# Fitting a helical minibinder to SecD

A binder for this site on the preprotein translocase subunit SecD of Acetobacter indonesiensis has to cover a hydrophobic patch while accommodating the charged side chains and loop backbone around it. Burying nonpolar surface is generally favorable, but any polar group that loses its water along the way needs a new partner.

The target sequence, which may be a single domain of the protein, is: MLQDDQNQLEINGTFYRKGTIAAFLRNAHFWCQDTVPPDQKQALTQTLQELTPALATLGVFDVFEIRDERLRALVSKVINQGAEPV

The starting minibinder, 86 residues long, is: SEADTRMLAKIILQLFLDQPQVLEDMVGSKSTPKEAKEDLKHIQAIKEGHYTKEAIKGVIEIITKVLISVFGKGAEEFREAMLALV

Predicted structure:
Amino acid sequence: MLQDDQNQLEINGTFYRKGTIAAFLRNAHFWCQDTVPPDQKQALTQTLQELTPALATLGVFDVFEIRDERLRALVSKVINQGAEPV
Amino acid sequence: SEADTRMLAKIILQLFLDQPQVLEDMVGSKSTPKEAKEDLKHIQAIKEGHYTKEAIKGVIEIITKVLISVFGKGAEEFREAMLALV
């Protein structure tokens, strides 16, 4: 079933959900501001973890490195060790 | 790679030009009141379908601020890739 055209972008014949990149950037922007209450930061973290694989597939992290060291470590863990036994 | 950078620049620019309202939440928190007013003016122009070079370049500056907030100064080179599409 096709989604609303406003929910997807077509780039070079490939479709991407418009909200995925924007949602990651928005959540990461607020997450990095350390003034966020712990409960809210936990929700932001969960969302960032869910969106990370899609951004990794698009090559975002091949071009950019997240500046916040703690967020960068969390994202790297999801990409490289999402199935890793803890 | 240079091809990945150009592709991401196209995706990110197109995303925010198609959904400029996403930028509004992020404008006021890191800008002076004067800067925020100018940024919102450019966003409003895009929302009204006025894709002038001035408005698009203004939105690119806003996108760059968002990217820097998450990825740091390395995102400044991405600004040039987006400007090349204008």

In the starting model, the binder's helix 1 lies against target residues including I21, L25 and V63, while helix 2 meets R26 and H29. Helix 4 and the following loop reach from target L25 to R67, and helix 5 touches V63 and F64.

All structures here are computed predictions, and each effect is judged from the modelled interface rather than measured. Every mutant is built on and compared with the reference, meaning the best design so far.

## 1. F71M

Binder F71, in the loop after helix 4, rests against target L25, F64 and I66. Replacing it with methionine is predicted to be deleterious. M71 still reaches F64 and I66 but loses L25, which suggests that a flexible chain spans this patch less well than an aromatic ring.

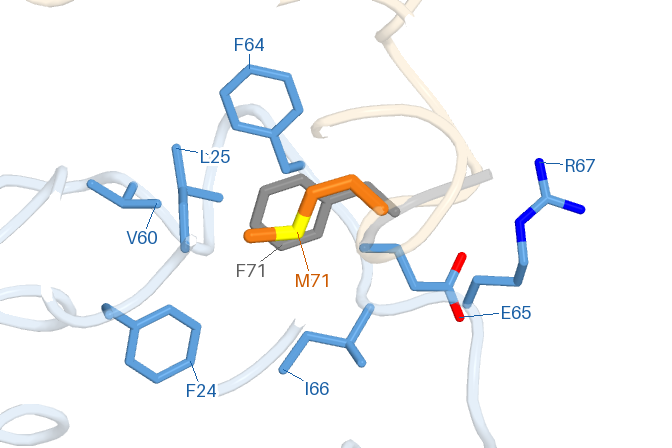
F71M near target L25, F64 and I66, with the old side chain in gray, the new one in orange and target residues in blue. Throughout, dashed lines are the polar contacts of just the one model drawn; some don't hold up in repeat predictions, and the text doesn't count them.

## 2. V70I and F71L

Binder V70 touches target A28 and H29 and makes a backbone hydrogen bond with R67, while F71 covers the adjacent hydrophobic patch. Together these mutations are expected to hurt.

Both positions keep their partners, and I70 adds target L25. Elsewhere, however, binder S69 loses its hydrogen bond to H29, and binder M26 leaves R26. The altered shapes may disturb neighboring contacts, though neither mutation can be blamed alone.

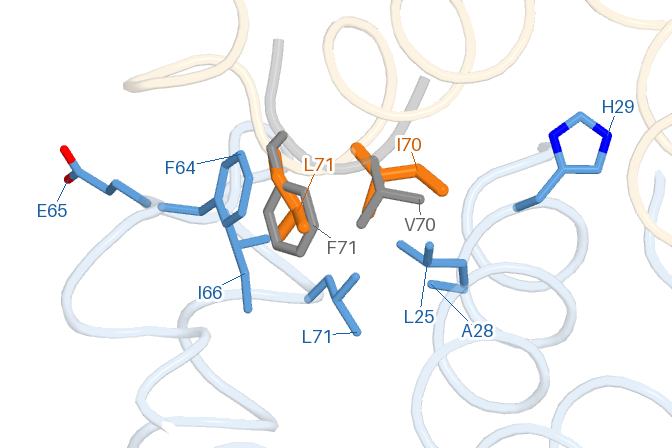
V70I and F71L among target L25, A28, H29, F64 and I66.

## 3. D18K and F78Y

Binder D18, in helix 1, forms a salt bridge with target K18, and binder F78, in helix 5, lies against V63 and F64. The predicted effect is strongly negative.

The mutant cannot be placed reliably on the target, so it offers no contacts to interpret. Repulsion between the lysines and a poorly accommodated tyrosine hydroxyl are both plausible causes.

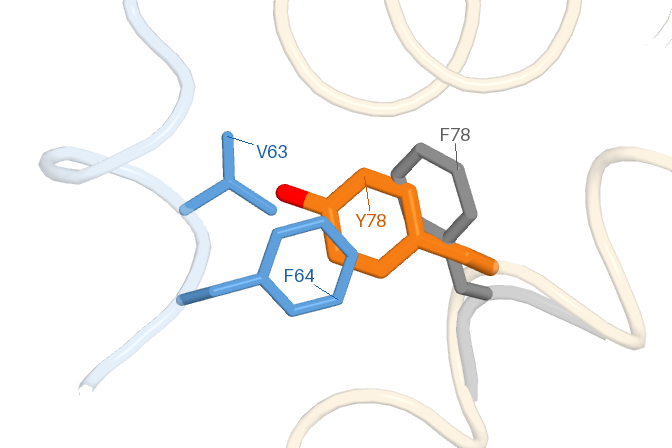
F78Y beside target V63 and F64, with the mutant laid onto the reference pose.

## 4. I68K and F78A

Binder I68, in helix 4, only grazes target R67, whereas F78 sets a bulky ring against V63 and F64. This pair is predicted to be highly beneficial, and the mutant becomes the reference.

K68 makes a backbone hydrogen bond with R67, and A78 still touches F64. Helix 1 also gains contacts, with binder T5, I11 and I12 meeting target V63, L9 and F64, respectively. Removing the ring may let that helix settle in, while lysine may suit the polar rim better than isoleucine. This comparison cannot separate the two.

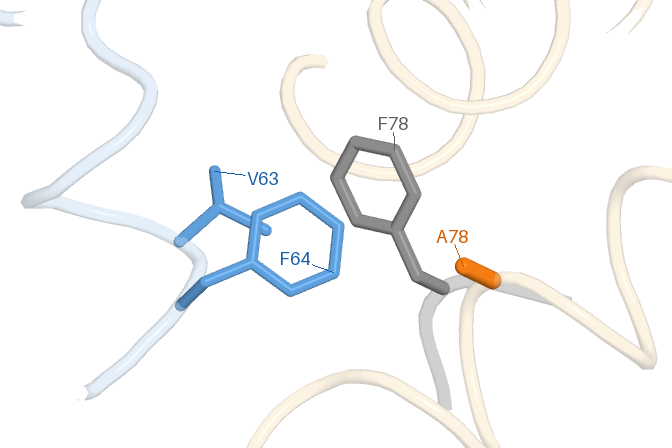
F78A beside target V63 and F64.

## 5. T5V and K68S

In the new reference, binder T5 touches target V63, and K68 has its backbone bond to R67. The double substitution is predicted to be harmful.

Both contacts survive, while binder I12 shifts from target F64 to I21. The contacts at the mutated positions do not explain the decline, and either mutation could be responsible.

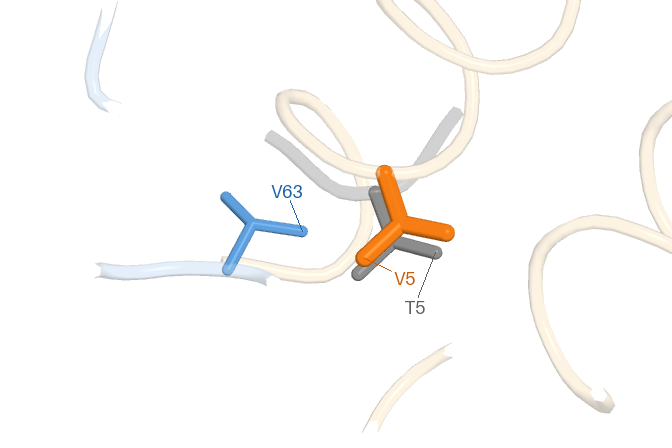
T5V next to target V63.

## 6. I12D

Binder I12 sits in helix 1 against the ring of target F64. Aspartate here is expected to hurt badly.

D12 lies against target I21 instead. Its neighbors also let go, with binder L15 losing K18 and I21, and binder F16 losing L25. The likely cause is the cost of stripping water from a carboxylate on a hydrophobic surface, which appears to unsettle the next turn of the helix.

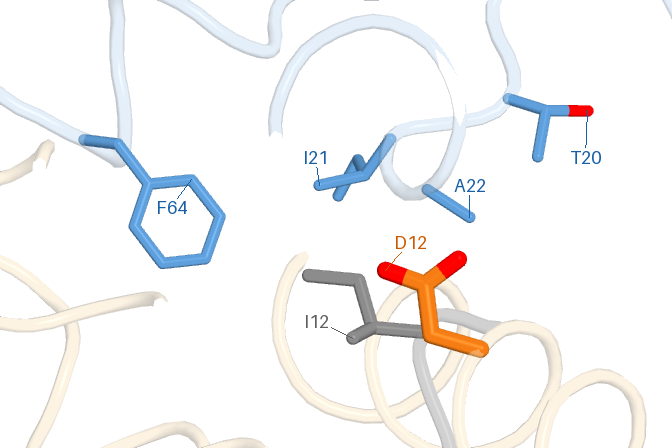
I12D with target T20, I21, A22 and F64.

## 7. K68S

Binder K68, with its backbone bond to target R67, now changes alone. The predicted effect is negative, so this mutation could account for the result of mutant 5 without any harm from T5V.

Serine keeps the backbone bond. Its lower helix propensity might make this part of helix 4 less stable, but the contacts do not establish a cause.

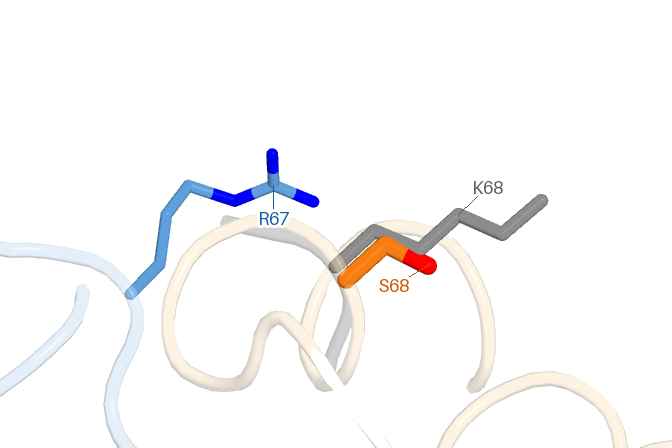
K68S next to target R67.

## 8. K68Y and S69H

These helix 4 neighbors both make hydrogen bonds, K68 through a backbone link to target R67 and S69 to target H29. Putting rings at both positions is predicted to be deleterious.

Y68 retains its bond, but H69 only brushes H29 and R67, and binder K73 loses its backbone pairing with target E65. The lost hydrogen bonds offer a reasonable explanation, though each mutation's share is unknown.

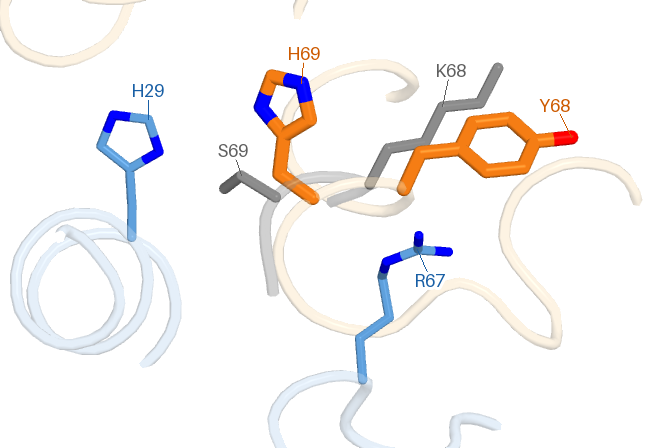
K68Y and S69H with target H29 and R67.

## 9. L15W and A78Y

Binder L15, in helix 1, contacts target K18 and I21, and A78 touches F64. Enlarging both is predicted to be very harmful.

W15 leaves I21 and lies along target K18, G19 and A22. Y78 occupies V63 and F64, while binder T5 and L8 lose V63 and I12 loses F64. Tyrosine may be crowding helix 1 off the patch. That would fit mutants 3 and 4, although each of these changes at position 78 comes with a second mutation.

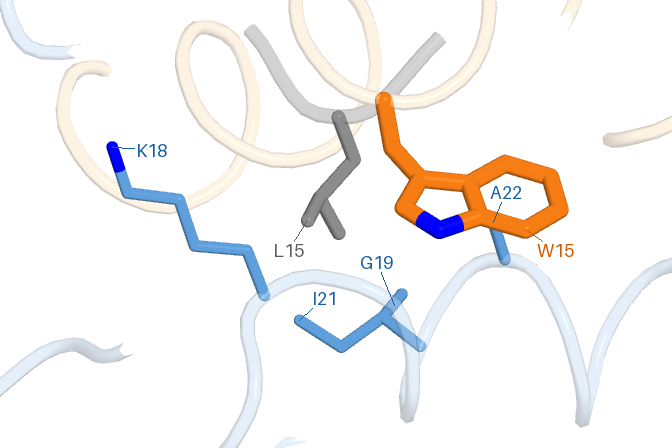
L15W among target K18, G19, I21 and A22.

## 10. F16L and S69V

Binder F16, in helix 1, covers target A22 and L25, while S69 hydrogen-bonds to H29. The combination is predicted to be neutral, and the reference stays.

L16 has no consistent target partner, V69 touches target C32, and binder M26 gains a backbone hydrogen bond with H29. Gains may be offsetting losses, so neither mutation is necessarily harmless alone.

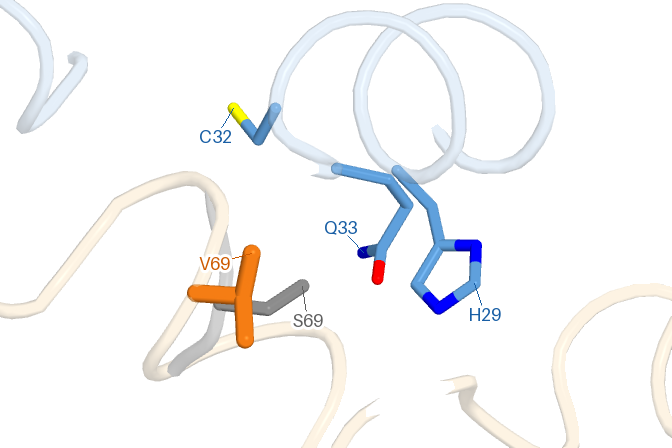
S69V near target H29, C32 and Q33.

## 11. I11A and L67I

Binder I11 reaches from helix 1 to target L9, and L67 reaches from helix 4 to L25 and F64. These changes are expected to hurt.

A11 still touches L9, but I67 keeps only L25. Binder I12 also loses F64, and L15 loses I21. A smaller side chain at one position and different branching at the other probably loosen the hydrophobic packing.

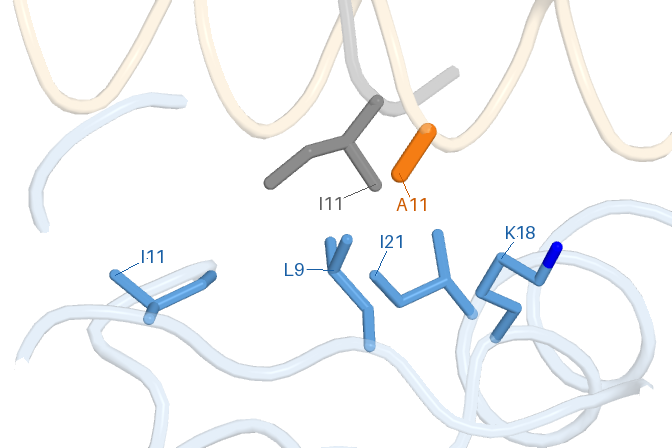
Binder mutation I11A with the target's L9, I11, K18 and I21.

## 12. T5M

Binder T5, early in helix 1, rests on target V63. Methionine is predicted to be harmless but offers no advantage, and it is not kept.

The longer chain reaches both V63 and F64, while binder L8 loses V63. One hydrophobic contact seems simply to replace another.

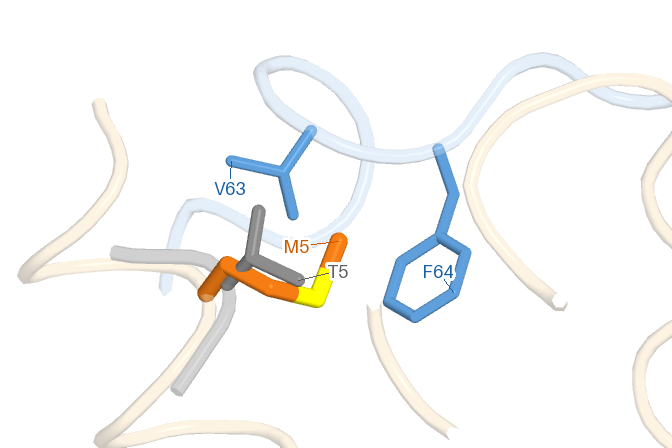
T5M beside target V63 and F64.

## 13. D4L and L15Q

Both positions lie in helix 1, where binder D4 scarcely reaches target V63 and L15 contacts K18 and I21. The predicted effect is strongly positive, and both mutations pass into the reference.

L4 settles against target G59 and V63, extending the nonpolar contact. Q15 touches G19 and I21 and hydrogen-bonds to the backbone of T20, I21 and A22. These residues begin a target helix, where backbone NH groups lack their usual helical partners, so glutamine plausibly acts as a cap. Both changes make chemical sense, and the credit belongs to the pair.

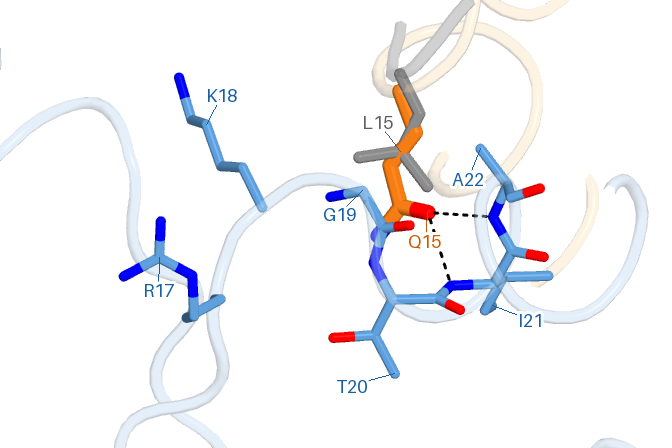
L15Q beside the target stretch from R17 to A22.

## 14. F71V and G72Y

In the binder loop, F71 contacts target L25, F64, E65 and I66, and G72 pairs with the backbone of E65. Changing both is predicted to be neutral, leaving the reference in place.

V71 gives up L25 and I66 but keeps a backbone bond with R67. Y72 preserves the backbone pairing, adds a hydrogen bond to E65 and lies along E65, I66 and R67. Tyrosine may thus compensate for the missing phenylalanine ring.

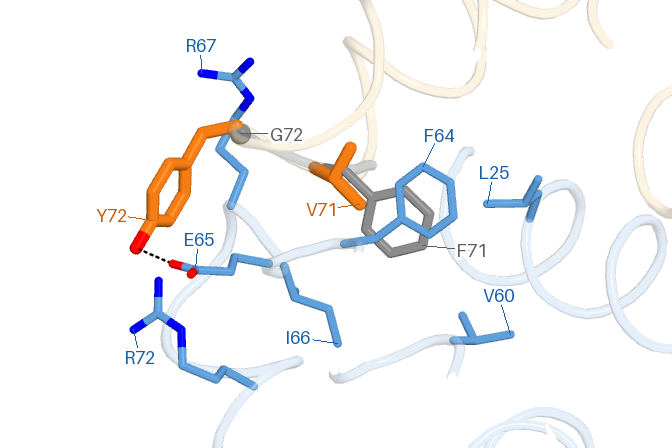
F71V and G72Y with target L25, F64, E65, I66 and R67.

## 15. D18Q

Binder D18 forms a salt bridge with target K18 in the current reference. The predicted effect of glutamine is negligible, and aspartate is retained.

Q18 still lies against the lysine without the charge pairing. The salt bridge probably contributes little overall, as is common where water competes for both charges.

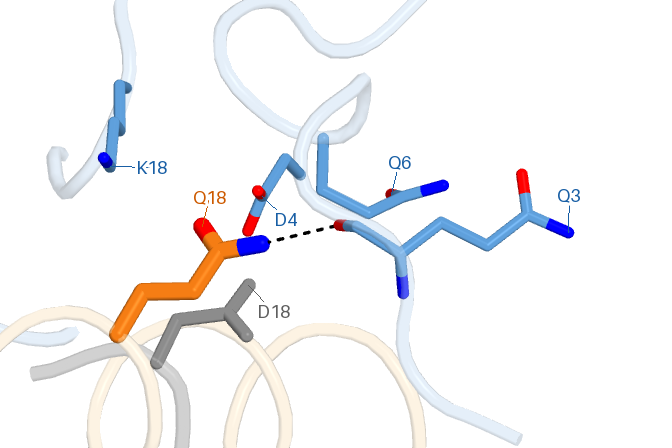
D18Q with the target's Q3, D4, Q6 and K18.

## 16. F16V

The ring of binder F16 lies over target A22 and L25. Shortening it to valine is predicted to be harmful.

V16 makes only glancing contact with A22. Binder Q15 also loses its bond to target T20, and S69 its bond to H29, and new contacts from helix 2 apparently fail to compensate. Valine seems too short for this space. Leucine also loses contact in mutant 10, where the accompanying S69V may mask the cost.

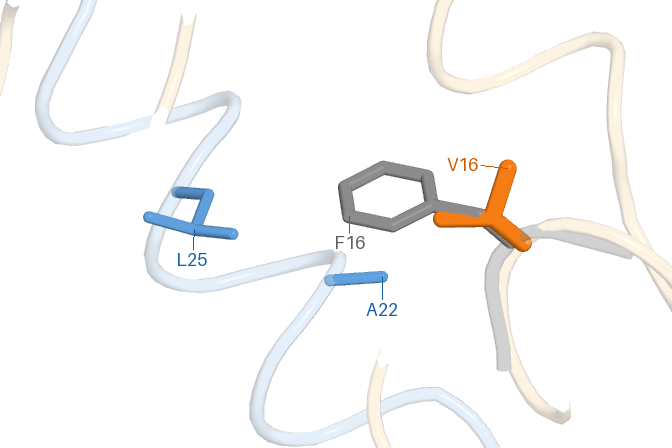
F16V beside target A22 and L25.

## 17. K30V

Binder K30, in helix 2, has no persistent target contact in the reference. Valine is expected to help, and this mutant becomes the reference.

V30 only skims target H29, so direct contacts do little to explain the gain. Removing a flexible positive charge near a target surface that includes R26 is one possible reason.

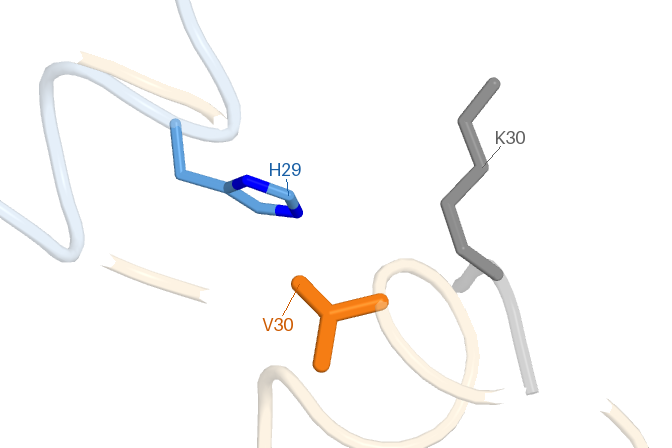
K30V next to target H29.

## What the predictions favor at this site

The best design overall carries D4L, L15Q, K30V, I68K and F78A. Their combined predicted effect relative to the start is strongly positive, and the interface is modelled with confidence.

Its sequence is: SEALTRMLAKIILQQFLDQPQVLEDMVGSVSTPKEAKEDLKHIQAIKEGHYTKEAIKGVIEIITKVLKSVFGKGAEEAREAMLALV

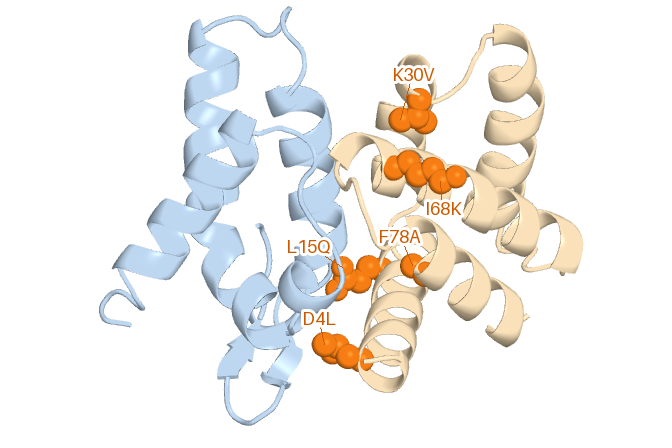
The final complex, with the target in pale blue, the binder in pale orange and side chains that differ from the start as orange spheres.

The predictions favor a closely fitted hydrophobic center, with binder L8, I12, F16, L67, V70 and F71 covering the surface around target I21, L25, V63 and F64. Single mutations give the clearest evidence: isoleucine is much preferred to aspartate at position 12, and phenylalanine is preferred to valine at 16 and to methionine at 71. Leucine at 4 and a small residue at 78 also appear suitable, though each is supported only as part of a pair.

Around that center, the favored designs hydrogen-bond to the target's backbone. Binder Q15 meets the helix start at T20 to A22, while binder residues 70 to 73 run along target E65 to R67. Lysine is preferred to serine at binder position 68, and valine to lysine at 30. Positions 5 and 18 are more forgiving, accepting methionine and glutamine, respectively.

The models argue against placing a charge in the hydrophobic center or shrinking its aromatic residues without compensation. More tentatively, they also disfavor a positive charge facing target K18 and bulky rings at binder positions 15 and 78.